User: What is the target?

Reply: It is CBR-GLRX-22, a Caenorhabditis protein, possibly just one domain of it. The binder is a 119-residue nanobody.

User: The target sequence is: MGGASSTPPKPTLSEHSKKIAEEVKEHAVVLYTKDGCGYCVKAKNELYEDGIHYTEKNLNTVAKVFPDPQEYIKGLMDLTRQRTVPQIFICGKFVGGYTELNALRPNLAKILETCSVDHGETLRREFTSKI

The starting nanobody is: QVQLVESGGGLVQAGGSLRLSCAASGITSDDVRNGWYRQAPGKERELVAGIILIYGVAYYADSVKGRFTISRDNAKNTVYLQMNSLKPEDTAVYYCAAIDYSGVPIEYWGQGTQVTVSS

Here is the predicted structure of the unmutated complex.
Amino acid sequence: MGGASSTPPKPTLSEHSKKIAEEVKEHAVVLYTKDGCGYCVKAKNELYEDGIHYTEKNLNTVAKVFPDPQEYIKGLMDLTRQRTVPQIFICGKFVGGYTELNALRPNLAKILETCSVDHGETLRREFTSKI
Amino acid sequence: QVQLVESGGGLVQAGGSLRLSCAASGITSDDVRNGWYRQAPGKERELVAGIILIYGVAYYADSVKGRFTISRDNAKNTVYLQMNSLKPEDTAVYYCAAIDYSGVPIEYWGQGTQVTVSS
Repeated sequence: MGGASSTPPKPTLSEHSKKIAEEVKEHAVVLYTKDGCGYCVKAKNELYEDGIHYTEKNLNTVAKVFPDPQEYIKGLMDLTRQRTVPQIFICGKFVGGYTELNALRPNLAKILETCSVDHGETLRREFTSKI
Repeated sequence: QVQLVESGGGLVQAGGSLRLSCAASGITSDDVRNGWYRQAPGKERELVAGIILIYGVAYYADSVKGRFTISRDNAKNTVYLQMNSLKPEDTAVYYCAAIDYSGVPIEYWGQGTQVTVSS
């Protein structure tokens, strides 16, 4: 009976997904990108214009260090439930792609000021205005 | 158990308005993305509008920007989509969705409600 799959079981996260979830907490703003991605360029330009530091993780490069590059990419996509780039994390939380970043723009600097309090740890080394 | 129940669909003339509702139960986290998606016959499902709850920020597809407004009544756990200046190309099944990111990400979808805009 196919009823067991009519409400899919909760997905489990791979080891790649779990490591990515920890990695994105190390920086205030993390972007996952690909070569030739126009919305990735728009996202980076917007952050640059606003003086906001970000860490870029280009999937064409970072996935190559793994013996299973497609499983790494799947791990990211399972964590975010988004198949397109950019995939943007703010204060360790997934916010979406360019559309969502653009919507957050008026409030982003204020949101970033509060990141370390919410997580019980500080990402201020990456967030500091000295960068 | 999480349930999303849409209502408010129907037939409306071009230029008219409708308000869709999505009553949610069973979601207790603020780390949630609520959204409305639509699918016309023969087309892929597409984003219409969404809210990132932890920031209270709404976002919209370009095709509906300025005409549609998404909002949330936190006391009722209900998300609304106010659709103004409706066009025949807005005809679709509209789905409410929630993605709960508080643990392992889980997507929840409603059953859909038909919106038909006559010319």

Where does it sit?

Reply: The site spans strand residues Ile90 and Lys93 to Gly96, helical residues including Leu79, Thr80, Thr99, Glu100, Ala103, Leu104 and Ile111, and loop residues Lys10 to Leu13 and Arg81. Numbering runs sequentially along each chain, with no antibody scheme. All structures and binding effects here are computed, not measured. Each design is compared with the baseline, the best one so far.

User: What does G56D in the binder's CDR2 do?

Reply: It is predicted to be beneficial and becomes the baseline. Neither glycine nor aspartate touches the target steadily. Elsewhere, binder Arg33 loses its hydrogen bond to the target's Val95 backbone, and binder Ile106 leaves target Lys10. These contacts don't explain the gain.

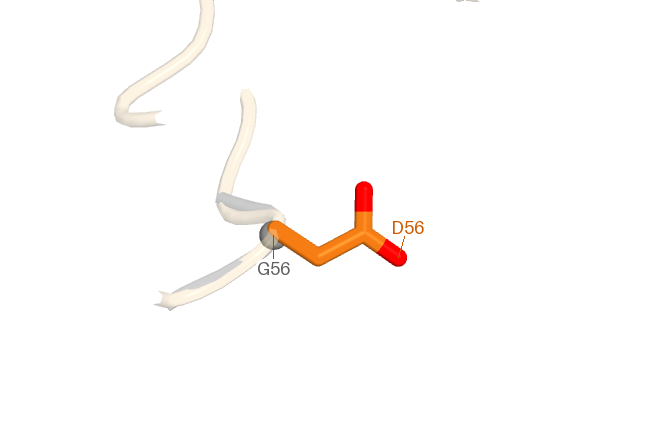
G56D has no target residue near enough to draw; close-ups show old side chains in gray, new ones in orange and target residues in blue. Each close-up shows one of several predicted models, with close polar atoms joined by dashes; only those that persist from model to model count as bonds in the text.

User: What about P105K in CDR3?

Reply: This substitution is predicted to be strongly deleterious, so proline stays. Pro105 rests against the target's Leu13, Leu79 and Arg81, whereas the lysine design has no reliable placement. A flexible, positive side chain probably suits neither the leucines nor the arginine, and the loop may miss proline's rigidity.

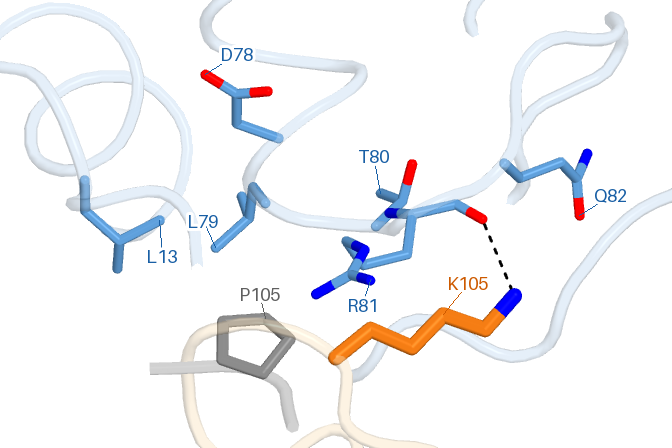
P105K is shown with target Leu13 and Asp78 to Gln82.

User: And D31S together with I54G?

Reply: The pair is predicted to be deleterious and is dropped. In CDR1, Asp31 forms a salt bridge with target Lys93, while Ile54 in CDR2 lies against that same lysine. Serine and glycine hold no steady contact, though binder Ile52 picks up target Val95. Releasing Lys93 is the likely cost, but the two substitutions can't be separated.

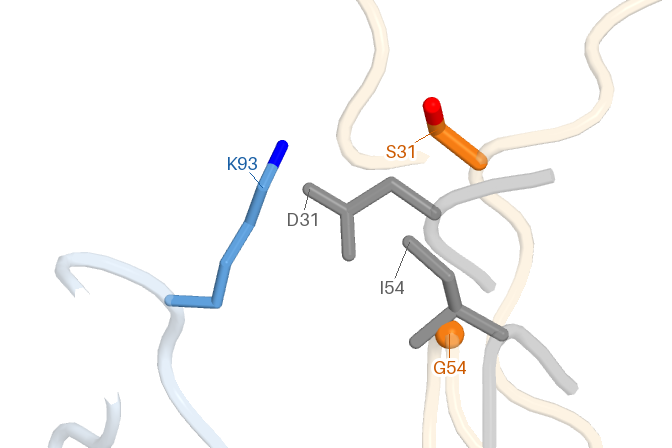
D31S and I54G are shown with target Lys93.

User: How does Y55N in CDR2 fare?

Reply: It is predicted to be strongly deleterious, and the baseline stands. Tyr55 covers the target's Leu104 and Ile111; asparagine reaches only Ile111. Binder Ile54 gains contact with target Ile90 and Ile111, but a small polar amide seems a poor replacement for a broad ring on this hydrophobic patch.

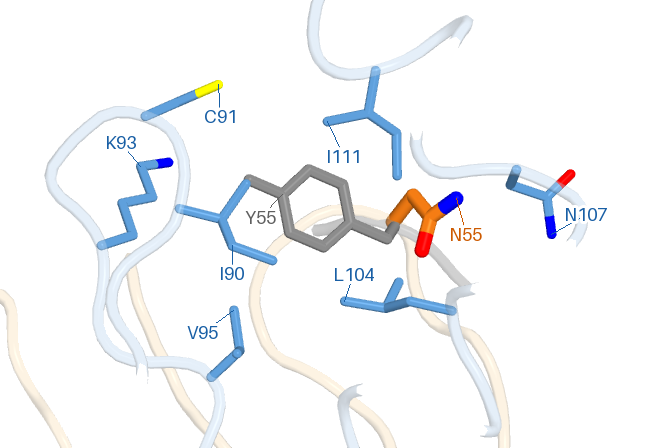
Y55N is shown with target residues including Ile90, Leu104 and Ile111.

User: What happens with V57P, in the same loop?

Reply: A strongly deleterious effect is predicted, so valine stays. Both residues touch target Ala103 and Leu104, but their surroundings differ. Binder Arg33 loses its salt bridge to target Glu100, and binder Ile52 leaves Leu104, while Arg33, Ile52 and Tyr55 gain contacts with target Val95. Proline's constrained backbone may reshape CDR2 at its neighbors' expense.

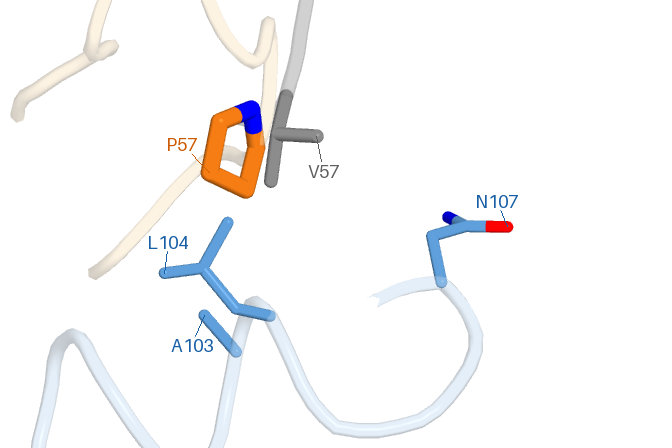
V57P is shown with target Ala103, Leu104 and Asn107.

User: And I52L, also in CDR2?

Reply: I52L is predicted to be beneficial and joins G56D in the baseline. Isoleucine touches target Glu100 and Leu104, while leucine touches only Leu104, and binder Arg33 recovers its hydrogen bond to the Val95 backbone. Leucine branches farther from the backbone, which may preserve hydrophobic contact while letting Arg33 settle.

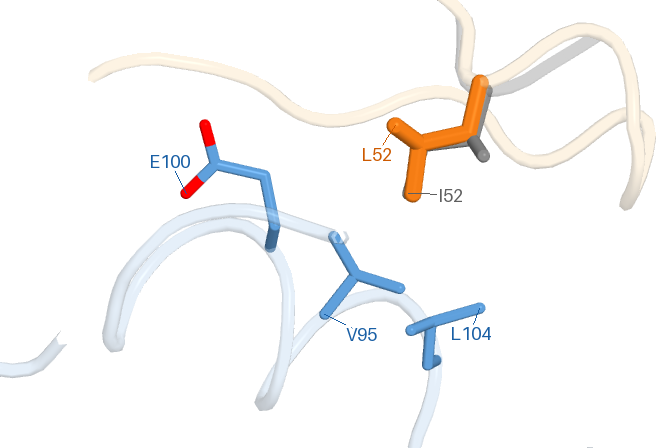
I52L is shown with target Val95, Glu100 and Leu104.

User: What does Y55L do?

Reply: It is predicted to be strongly deleterious and is not kept. Leucine retains target Leu104 but trades Ile111 for Phe127, and the nanobody shifts. Binder Leu52, Ile54 and Glu107 lose their packing against target Leu104, Lys93 and Arg81, respectively. Hydrophobicity alone appears insufficient here; the size and flat shape of tyrosine probably matter.

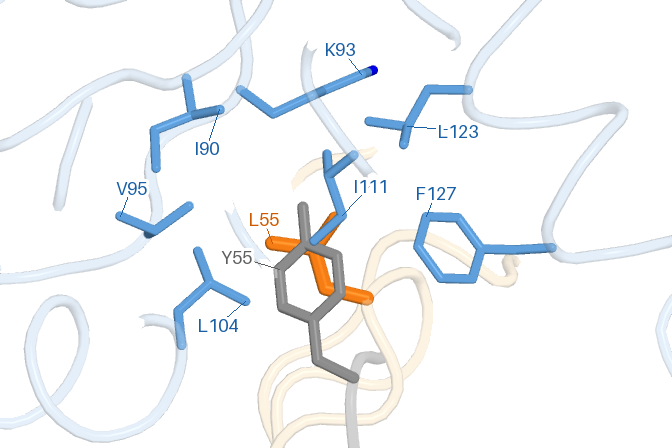
Y55L is shown with target residues including Leu104, Ile111 and Phe127.

User: How about Y59Q in CDR2?

Reply: The prediction is strongly deleterious, leaving the baseline unchanged. Tyr59 lies across target Thr99 and Glu100. Glutamine touches Glu100 and hydrogen bonds to it, but gives up Thr99. The binder moves: its Tyr55 gains target Val95, while its Leu52 leaves Leu104 and its Pro105 leaves Leu13. The new hydrogen bond apparently cannot replace the ring's broad support.

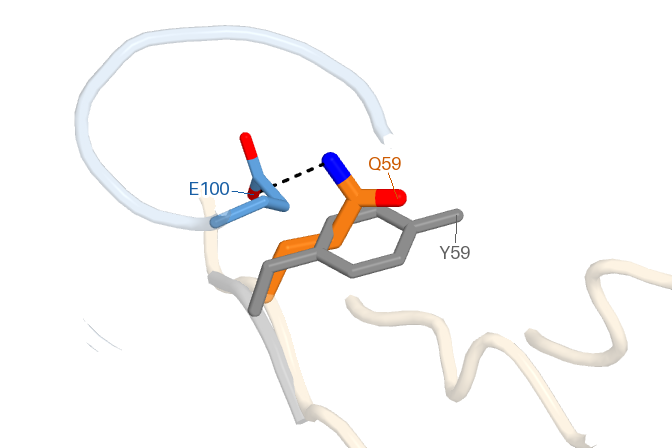
Y59Q is shown with target Glu100, the old binder laid onto the new pose.

User: And Y101S in CDR3?

Reply: That is predicted to be deleterious, so tyrosine remains. Tyr101 hydrogen bonds to the target's Thr80 backbone and packs against Thr80 and Phe94, while serine makes no lasting contact. Binder Arg33 takes up Thr80 and Phe94 instead, abandoning its bonds to Val95 and Glu100. Removing the ring thus seems to disturb both sets of interactions.

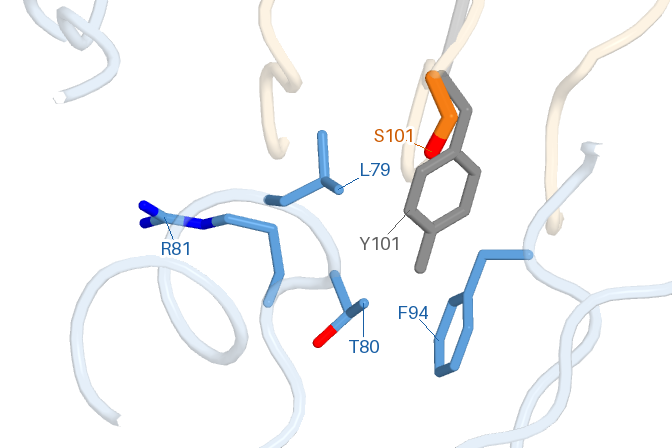
Y101S is shown with target Leu79, Thr80, Arg81 and Phe94.

User: What if R33S is combined with Y59N?

Reply: Together they are predicted to be strongly deleterious, and neither is kept. In the baseline, Arg33 bonds to the target's Val95 backbone and pairs with Glu100, while Tyr59 covers Thr99 and Glu100. The new design cannot be placed with confidence. Shortening two side chains that hold Glu100 may be responsible, though each one's share is unknown.

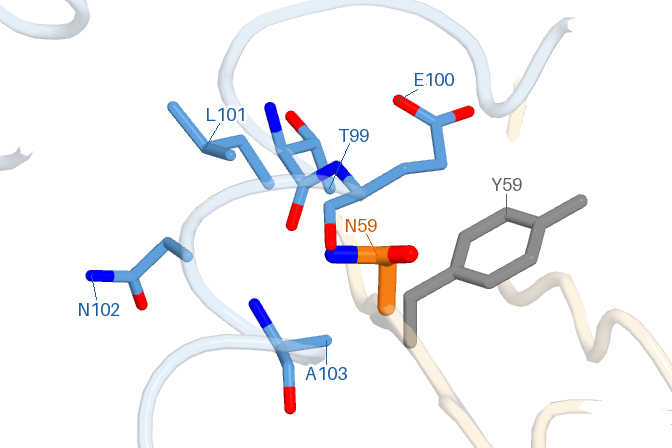
Y59N is shown with target Thr99 to Ala103, the variant laid onto the earlier design's pose.

User: What is the effect of L52V?

Reply: It is predicted to be deleterious, and leucine stays. Valine loses target Leu104 and only grazes Val95 and Glu100. Binder Tyr55 gains contacts with target Ile90 and Lys93, including a hydrogen bond to the Ile90 backbone. Since both leucine and isoleucine can reach Leu104, valine is probably just too short.

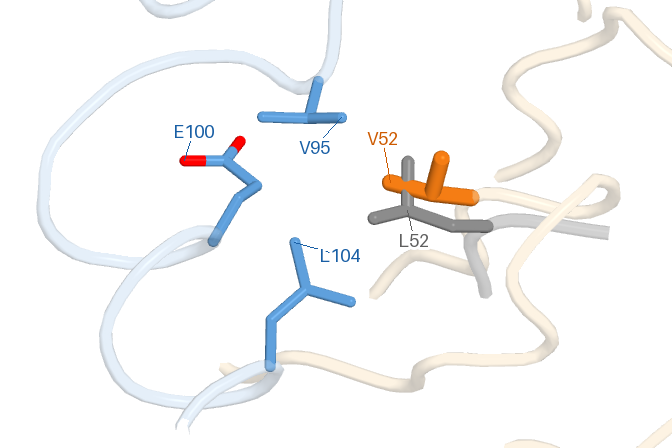
L52V is shown with target Val95, Glu100 and Leu104.

User: And Y55R?

Reply: Arginine is predicted to be strongly deleterious here and is discarded. It keeps target Ile111 but loses Leu104, and the binding position changes. Binder Leu52 and Ile54 find new contacts, but binder Val57, Tyr59 and Glu107 stop packing against target Ala103, Thr99 and Arg81, respectively. Like asparagine and leucine, arginine fails to span Leu104 and Ile111, which suggests that bridging them steadies the nanobody.

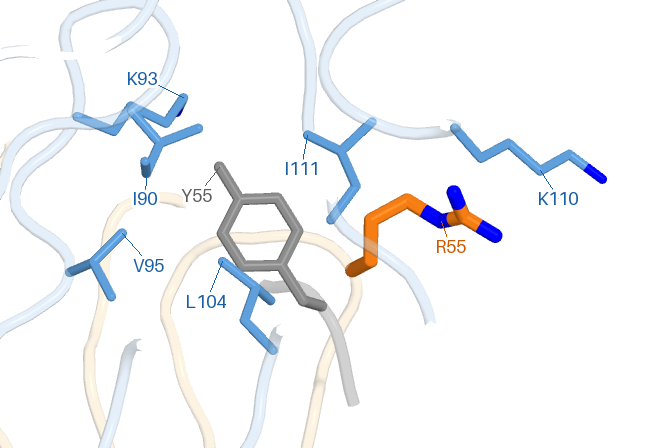
Y55R is shown with target residues including Leu104, Lys110 and Ile111.

User: What about D31E with I106Y?

Reply: This pair is predicted to be neutral, so the baseline is retained. Glu31 preserves the salt bridge to target Lys93 and adds packing. In CDR3, where Ile106 has no steady contact, tyrosine meets target Thr7, Pro8, Lys10 and Pro11 and hydrogen bonds to the Pro8 backbone. Binder Gln1 also bonds to Thr7, but Arg33 loses its Val95 hydrogen bond. Gains and losses may cancel, or contacts with this possibly flexible terminal stretch may be worth little.

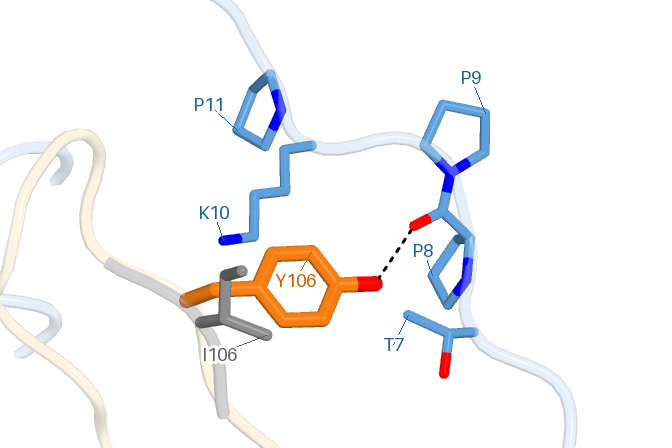
I106Y is shown with target Thr7 to Pro11.

User: How do V57I and Y101V fare together?

Reply: They are predicted to be strongly deleterious and are both dropped. The baseline has Val57 against target Ala103 and Leu104, and Tyr101 against Thr80 and Phe94; the new design yields no dependable arrangement. Valine lacks tyrosine's ring and hydroxyl, a plausible cost given Y101S, but the bulkier Ile57 could contribute too.

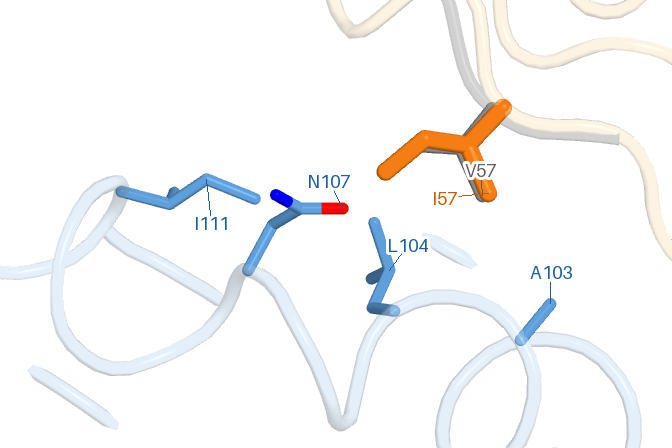
V57I is shown with target Ala103, Leu104, Asn107 and Ile111.

User: And N34I with I54L?

Reply: The combination is predicted to be beneficial and becomes the baseline. Position 34 in CDR1 makes no steady target contact as either asparagine or isoleucine, and Leu54 lies against target Lys93 just as Ile54 does. The contacts don't account for the improvement, and neither substitution can be credited alone.

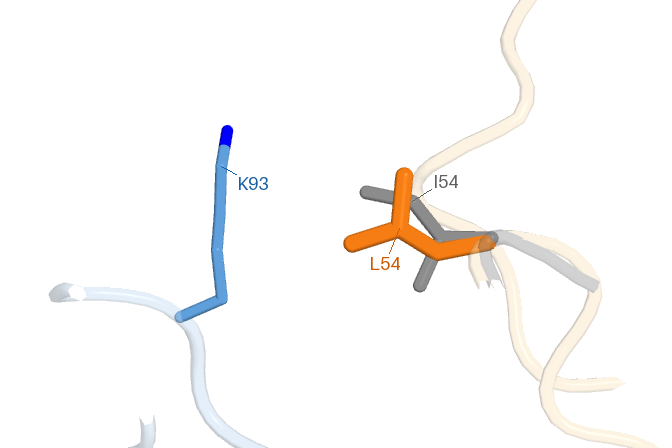
I54L is shown with target Lys93.

User: Which design is best overall?

Reply: The one carrying N34I, I52L, I54L and G56D, which has a confidently modelled interface and is predicted to bind far better than the start.

Its sequence is: QVQLVESGGGLVQAGGSLRLSCAASGITSDDVRIGWYRQAPGKERELVAGILLLYDVAYYADSVKGRFTISRDNAKNTVYLQMNSLKPEDTAVYYCAAIDYSGVPIEYWGQGTQVTVSS

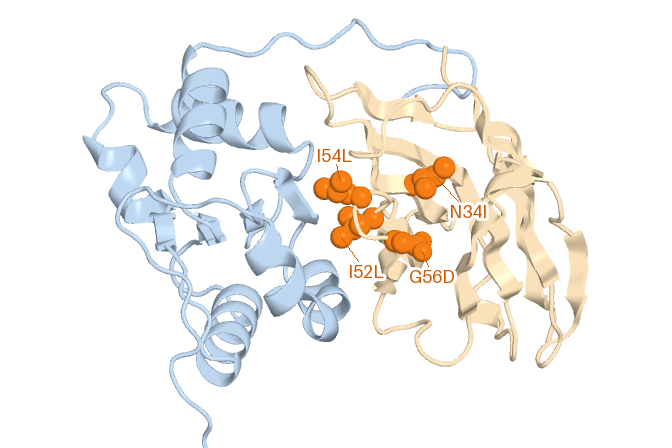
The final complex shows the target in pale blue, the binder in pale orange and the side chains that differ from the start as orange spheres.

User: So what does this target want from a binder?

Reply: The predictions favor tyrosines at three binder positions: 55 across target Leu104 and Ile111, 59 over Thr99 and Glu100, and 101 against Thr80 and Phe94. They also favor leucine at 52 to reach Leu104, valine at 57 beside Ala103, and proline at 105 against Leu13, Leu79 and Arg81.

Around that packing, the best model pairs opposite charges: binder Asp31 with target Lys93, Arg33 with Glu100, and Glu107 with Arg81, although none is tested by a lone substitution. It also has Leu54 along Lys93, and Ile34 and Asp56 with no steady target contact.

The predictions argue against replacing those tyrosines with non-aromatic residues, shortening position 52, putting proline at 57 or lysine at 105, and removing both contacts to Lys93. Extra contacts alone are no guide; the favored designs keep the existing aromatic packing and salt bridges together.